# Substitutions in a minibinder against a VRR-NUC domain protein

The target is a VRR-NUC domain protein from Lactobacillales, possibly one domain of a longer chain.

Target sequence: MLSVIIIWRRIKIKSEHEIQTEILLALSRHDCTVCRSNAGKIKTDDGRRIMLFPRGWPDITGFEHHSGKMILIEVKNERGKLRDDQKRFAKFIKQYPVLYGVCRSVDDALKIIGGK

Starting binder, 64 residues: QFSVEALKNFLHIKIEFMIGEAKGEGLDELVEKLKSLREELKKAKSAEEVFRIQREYDEELAKY

In silico complex, binder last:
Amino acid sequence: MLSVIIIWRRIKIKSEHEIQTEILLALSRHDCTVCRSNAGKIKTDDGRRIMLFPRGWPDITGFEHHSGKMILIEVKNERGKLRDDQKRFAKFIKQYPVLYGVCRSVDDALKIIGGK
Amino acid sequence: QFSVEALKNFLHIKIEFMIGEAKGEGLDELVEKLKSLREELKKAKSAEEVFRIQREYDEELAKY
Repeated sequence: MLSVIIIWRRIKIKSEHEIQTEILLALSRHDCTVCRSNAGKIKTDDGRRIMLFPRGWPDITGFEHHSGKMILIEVKNERGKLRDDQKRFAKFIKQYPVLYGVCRSVDDALKIIGGK
Repeated sequence: QFSVEALKNFLHIKIEFMIGEAKGEGLDELVEKLKSLREELKKAKSAEEVFRIQREYDEELAKY
């Protein structure tokens, strides 16, 4: 019993950051350009704060080379759920012709760019 | 290698989403500024104009 519990806990180790990295590497091998989004505020050299992307914006932003469509991927690990701001973004983005999805794996992301 | 239209679409989507969020938070001054930037973006014809509008967007949001 204890050994099964320990093994089960060890299997649950991937963070959202690790999954994002895997997705970025995998997508870089396809006809798309993607990068991590920088949601939040940053300070400039003169001390001002700049918000690069709104709260709720997906973790990965890019474009697909052939169609020119934006790629927008929200990444969640096994148990992650959308926050309220992320849910509002998901509803909002449906009106635009973009490649949007909530992805938990490289395979999920590949489906988004392939449309198959 | 973004086209001007791709840059405009990207900034357009950011502005529209932020207008909705700002309205929900009752940030009326921000909403009016964002609407002004949206109109400027419609007229933009070069990447340089789009980047100027994006800088104004970033500077305005930095206040909040």

The site includes the target's aromatic F53, W57, F63, F89, F92 and Y96, its nonpolar I50, M51, L52, P54 and M70, and its positively charged R55 and R88. All structures and binding effects here are computed, not measured in a laboratory. Each design is made from, and compared with, the best so far, called the incumbent.

## Design 1: G24R

Binder G24, in helix 1, has no steady target contact. What does arginine do here?

Prediction: The modelled interaction gets stronger, and G24R is carried forward. R24 packs against target R88, which may outweigh the repulsion between their like charges. Arginine also suits a helix better than glycine.

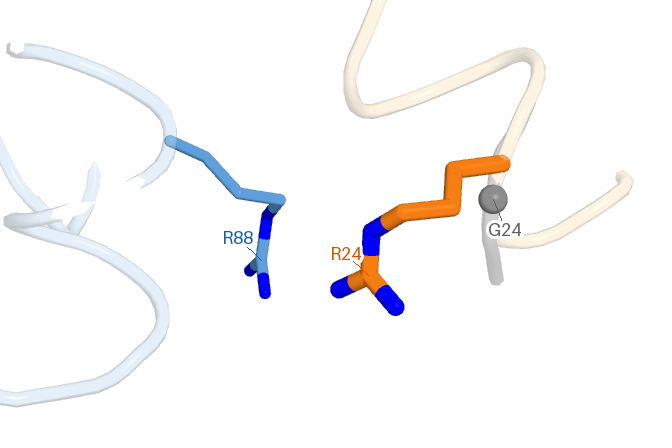
G24R beside target R88, with the old side chain gray, the new one orange and target residues blue. These views use one predicted model apiece and draw its polar contacts as dashes; the text goes by what most predictions agree on, which may be fewer bonds.

## Design 2: H12W

Binder H12, in helix 1, only grazes target Y96. Does a larger ring matter?

Prediction: Expected binding is about the same, so the incumbent stays. Tryptophan also just brushes that tyrosine, apparently adding little buried surface.

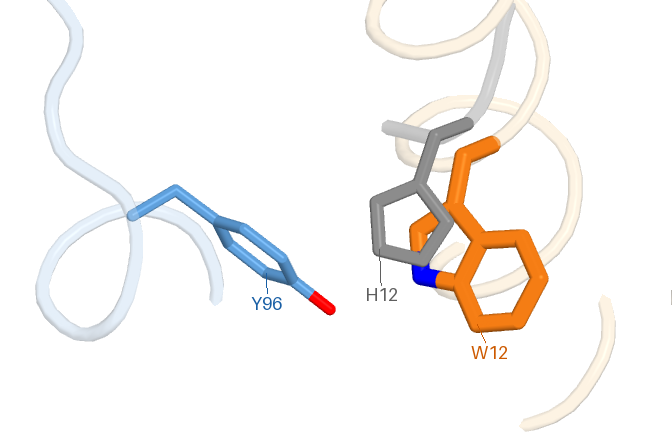
H12W beside target Y96.

## Design 3: A62M

In helix 3, binder A62 rests on target I50. What follows from a longer side chain?

Prediction: The modelled interaction hardly changes, and A62 stays. Methionine finds no lasting contact, suggesting that alanine's contributes little.

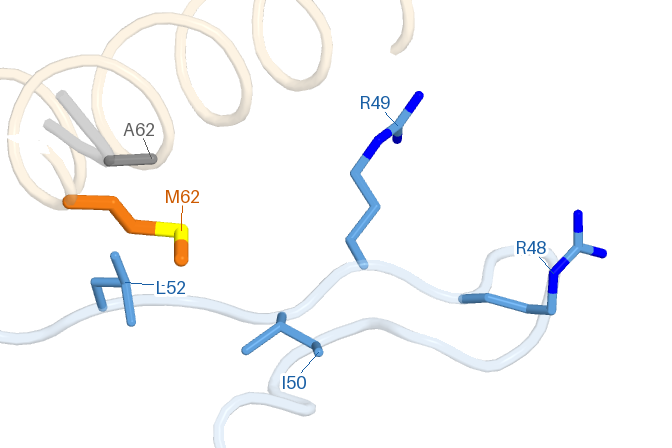
A62M with target R48, R49, I50 and L52.

## Design 4: I13S + F17I

In helix 1, binder I13 touches target W57, M70, F92 and Y96, while binder F17 touches target P54, F89 and F92. How do smaller residues fare?

Prediction: The pair is expected to hurt greatly. The binder cannot be placed confidently, plausibly because both substitutions remove nonpolar bulk from the interface.

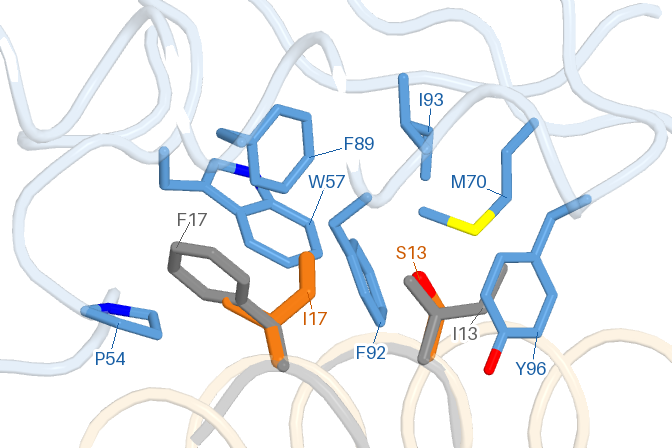
I13S + F17I laid onto the earlier pose, near target W57, F89, F92 and Y96.

## Design 5: F2H + E16W

Binder F2, in a loop, currently lacks a steady contact; E16, in helix 1, lies against target F92. What if they become histidine and tryptophan?

Prediction: Modelled binding gets much weaker, with no reliable placement. Tryptophan may crowd the interface, but neither substitution is tested alone.

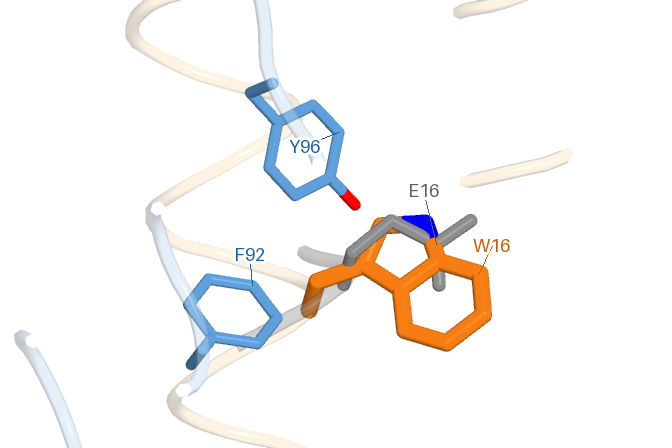
E16W with target F92 and Y96.

## Design 6: R24K + A62I

Binder R24 leans on target R88, and binder A62 on target I50. Can lysine and isoleucine stand in?

Prediction: Together they are expected to hurt. Both keep the same partners, and the like charges remain close, so the contacts do not explain the loss.

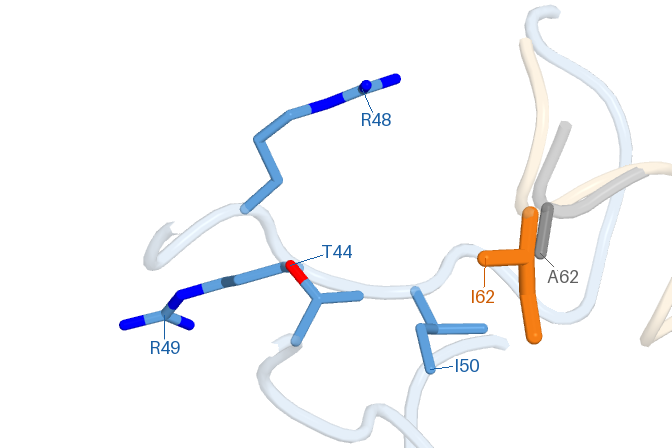
A62I near target R48, R49 and I50.

## Design 7: E16S + L61V

Binder E16 contacts target F92, while binder L61, in helix 3, has no steady partner here. What does shortening both do?

Prediction: The modelled interaction strengthens, making this the incumbent. S16 still meets target F92, and V61 has no lasting contact. Binder F10 and Q54 gain packing on target M51, and binder D58 hydrogen-bonds to the backbone of target L52. Binder I13 loses target M70, and binder A62 loses target I50. The binder may settle differently, though neither substitution can be credited alone.

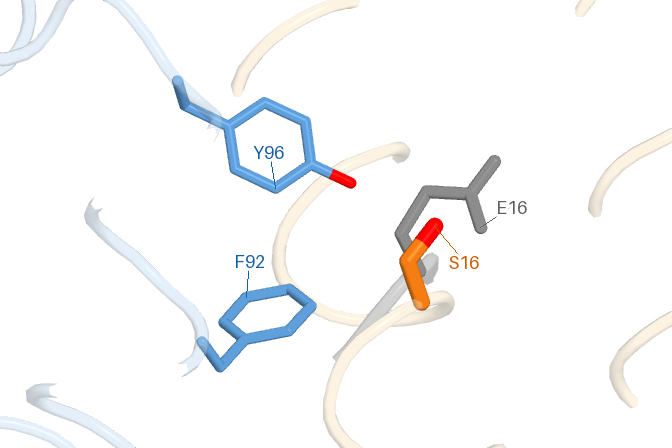
E16S with target F92 and Y96.

## Design 8: E21R + E25Q

In helix 1, binder E21 forms a salt bridge with target R88, and binder E25 has no steady contact. What happens without these acids?

Prediction: Computed binding weakens sharply. R21 loses the bridge and sits near the positive target R55. The contacts gained in design 7 disappear, although binder A6 and D58 reach target F63 and I50, respectively. Charge reversal is a likely cause.

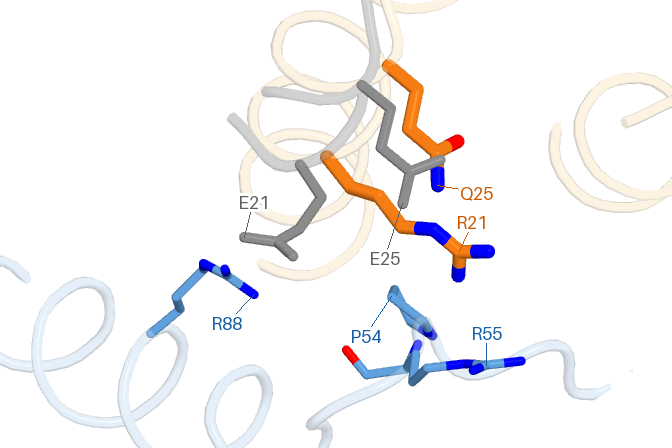
E21R + E25Q with target P54, R55 and R88.

## Design 9: I13S + S16E

Binder I13 sits among target W57, F92 and Y96, and binder S16 touches target F92. How does serine at 13 fare with glutamate restored at 16?

Prediction: This is expected to hurt badly, and no dependable bound arrangement emerges. Earlier incumbents accommodated E16, so suspicion falls mainly on the small, polar S13.

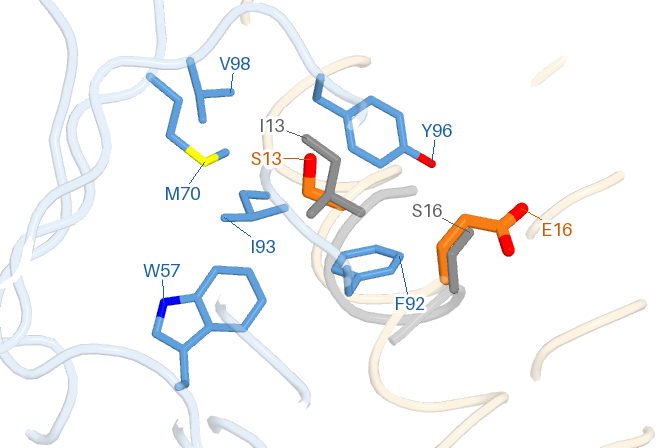
I13S + S16E near target W57, F92 and Y96.

## Design 10: K14V + Y57F

Binder K14, in helix 1, lies against target F53, P54 and W57 and hydrogen-bonds to the backbone of target L52. Binder Y57, in helix 3, skims target L52 and P54. What if both lose their polar groups?

Prediction: The modelled interaction gets weaker. V14 keeps the packing but loses the hydrogen bond, and F57 skims only target L52. The missing bond may be responsible, since valine's side chain cannot donate one.

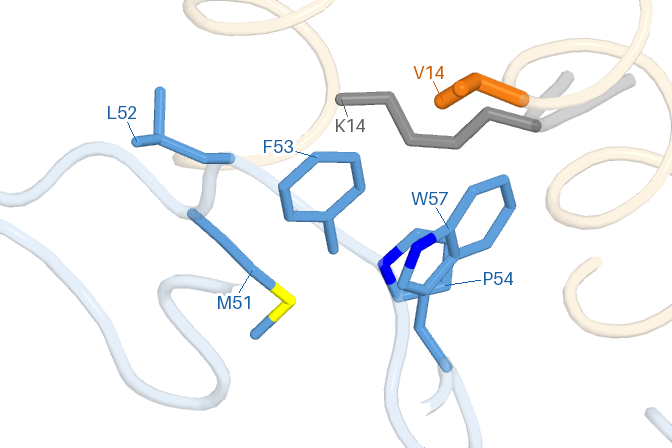
K14V near target L52, F53, P54 and W57.

## Design 11: A6W + E59R

Binder A6, in helix 1, scarcely reaches target F63; binder E59, in helix 3, has no stable contact. What do tryptophan and arginine change?

Prediction: The pair is expected to help and joins the incumbent. W6 covers target F63 and M70, while R59 has no steady partner. Binder I13 regains target M70 and binder D58 meets target I50, as the contacts gained in design 7 vanish. Burying the large ring could explain the gain, but E59R may contribute.

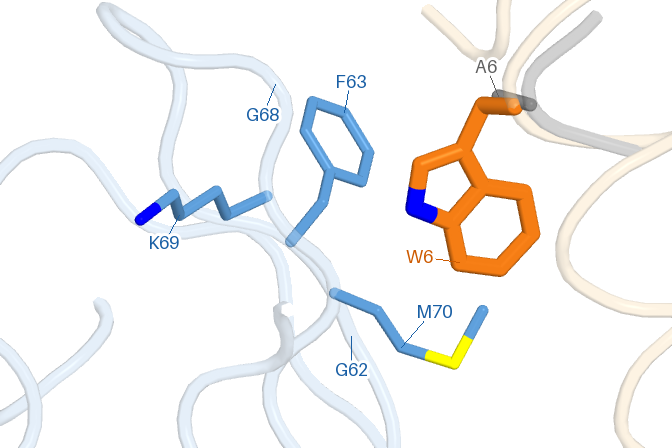
A6W near target F63, G68 and M70.

## Design 12: F17L

Binder F17 nestles against target P54, F89 and F92. How does leucine compare?

Prediction: Modelled binding becomes far weaker. L17 touches target P54, W57 and F89 but loses F92. Binder K14 also loses its hydrogen bond, and new ones from binder W6 and H12 do not compensate. This aromatic patch seems to need a ring.

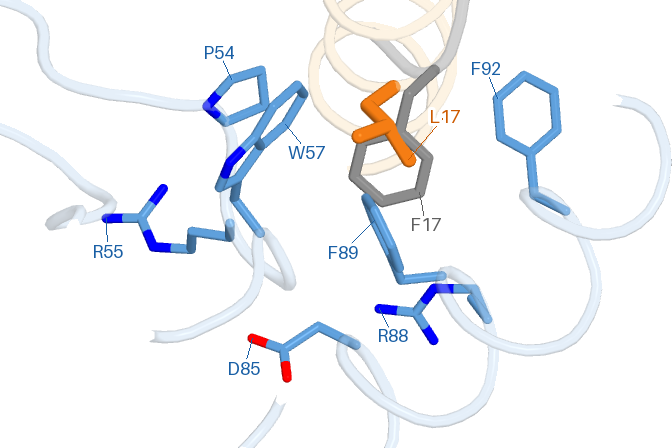
F17L near target P54, W57, F89 and F92.

## Design 13: I13M + E21Y

Binder I13 contacts target W57, M70, F92 and Y96, and binder E21 pairs with target R88. What do methionine and tyrosine bring?

Prediction: A large loss of binding is expected, and the binder's placement is uncertain. Tyrosine cannot form the salt bridge, and flexible methionine may fit less snugly; their effects cannot be separated.

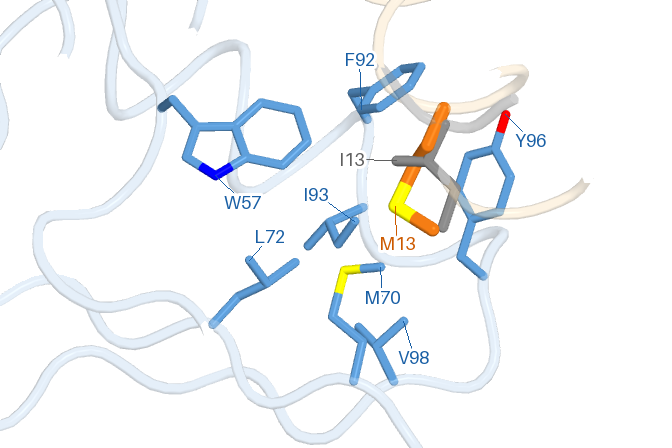
I13M near target W57, M70, F92 and Y96.

## Design 14: N9Q + I13A

Binder N9, in helix 1, brushes target M70, which binder I13 contacts along with its aromatic partners. What if position 9 grows and 13 shrinks?

Prediction: The modelled interaction weakens greatly. Q9 packs against target M70 and binder H12 hydrogen-bonds to target Y96, but A13 retains only that tyrosine. Alanine probably leaves a hollow.

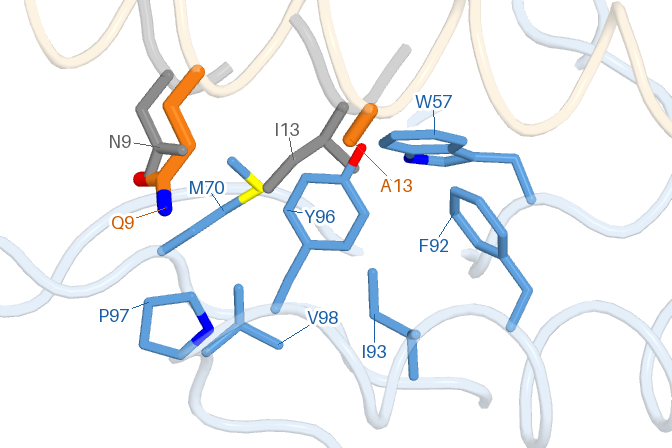
N9Q + I13A near target W57, M70, F92 and Y96.

## Design 15: F2P + W6A

Binder F2 now touches target T33 and F63, and binder W6 covers target F63 and M70. What does removing both aromatics do?

Prediction: Little change in binding is expected, and the incumbent stands. P2 still contacts target F63, while A6 merely grazes target G68. Tryptophan thus looks dispensable, at least alongside P2, which cautions against crediting it alone for design 11.

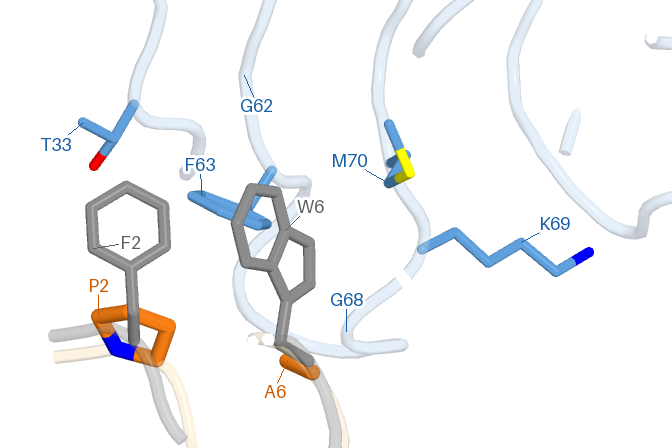
F2P + W6A near target T33, F63, G68 and M70.

## Design 16: W6A + D58I

Binder W6 lies on target F63 and M70, and binder D58, in helix 3, on target I50. How do alanine and isoleucine perform?

Prediction: They are expected to hurt severely. A6 hardly reaches target F63, and I58 shifts to target L52. Because design 15 tolerates W6A, D58I is the likelier cause.

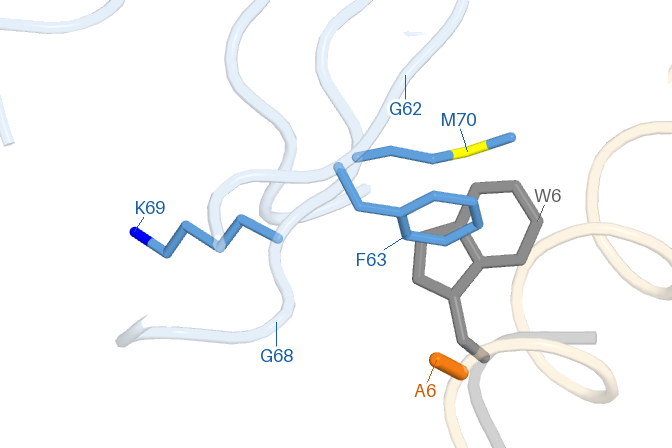
W6A near target F63, G68 and M70.

## Design 17: H12F + I13T

Binder H12 skirts target Y96, while binder I13 fits against target W57, M70, F92 and Y96. What comes of phenylalanine and threonine?

Prediction: Computed binding is much weaker. F12 has no steady contact, and T13 keeps only target W57 and F92. Threonine branches like isoleucine but is probably too small and polar.

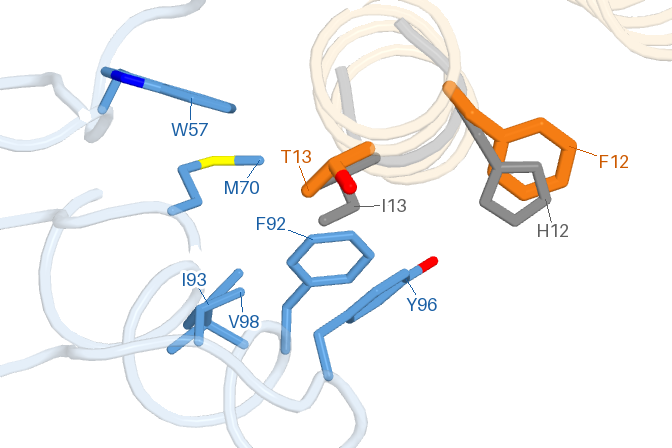
H12F + I13T near target W57, M70, F92 and Y96.

## Design 18: D58L

Binder D58 rests against the nonpolar target I50. What happens with leucine there?

Prediction: The substitution is expected to hurt greatly. L58 touches both target I50 and L52, and binder W6 gains a hydrogen bond to the backbone of target G68, so the contacts do not explain the loss. Aspartate's ability to hydrogen-bond, seen in design 7, may matter.

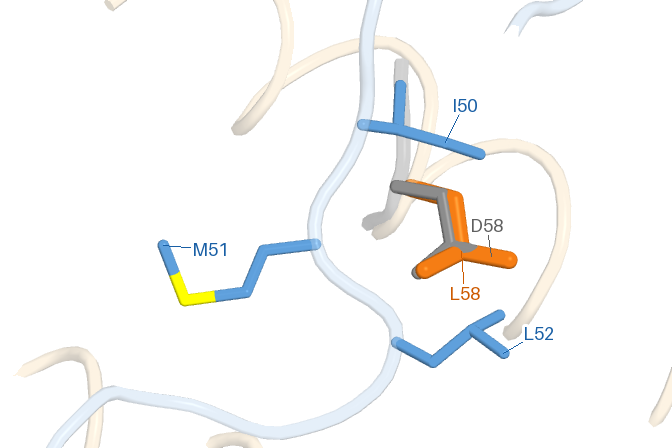
D58L with target I50, M51 and L52.

## Design 19: H12I

Binder H12 makes only glancing contact with target Y96. Does isoleucine make a difference?

Prediction: Modelled binding stays about level, and H12 is kept. I12 has no lasting contact, while binder D58 trades target I50 for packing and a backbone hydrogen bond with target L52. Position 12 appears peripheral.

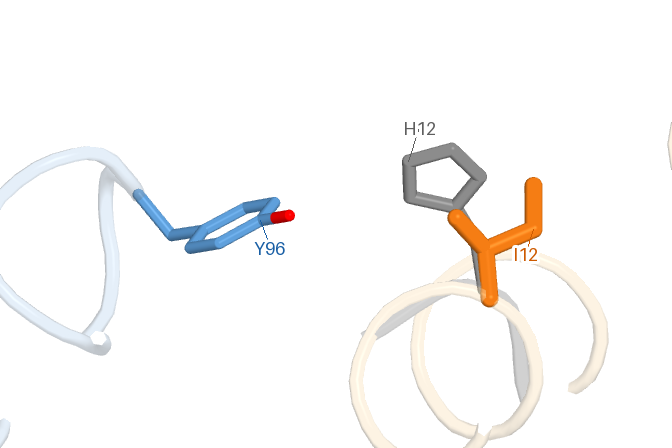
H12I beside target Y96.

## What this target wants from a binder

The overall best is design 11, carrying A6W + E16S + G24R + E59R + L61V. Its predicted interaction is far stronger than the starting binder's, and its interface is modelled with confidence.

Final sequence: QFSVEWLKNFLHIKISFMIGEAKREGLDELVEKLKSLREELKKAKSAEEVFRIQREYDREVAKY

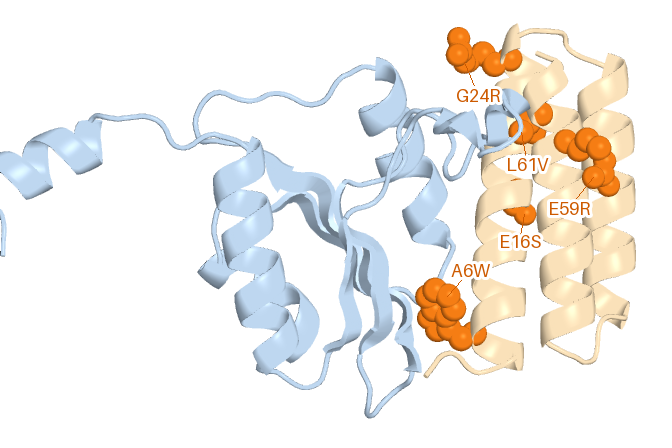
The final complex, with the target pale blue, the binder pale orange and side chains that differ from the start as orange spheres.

The predictions favor an interface carried by binder helix 1, with isoleucine at 13 against target W57, M70, F92 and Y96, and phenylalanine at 17 against target P54, F89 and F92. Binder F10, never varied, adds packing on target F53, W57, T61 and M70.

Around this core, they favor aspartate at binder position 58 and arginine at 24. Paired substitutions also support binder K14, bonded to the backbone of target L52, and binder E21, bridged to target R88. E16S + L61V and A6W + E59R are favored as pairs, while position 12 tolerates tryptophan or isoleucine.

The predictions argue against small or polar residues at 13, leucine at 17, leucine or isoleucine at 58 and, probably, a positive charge at 21.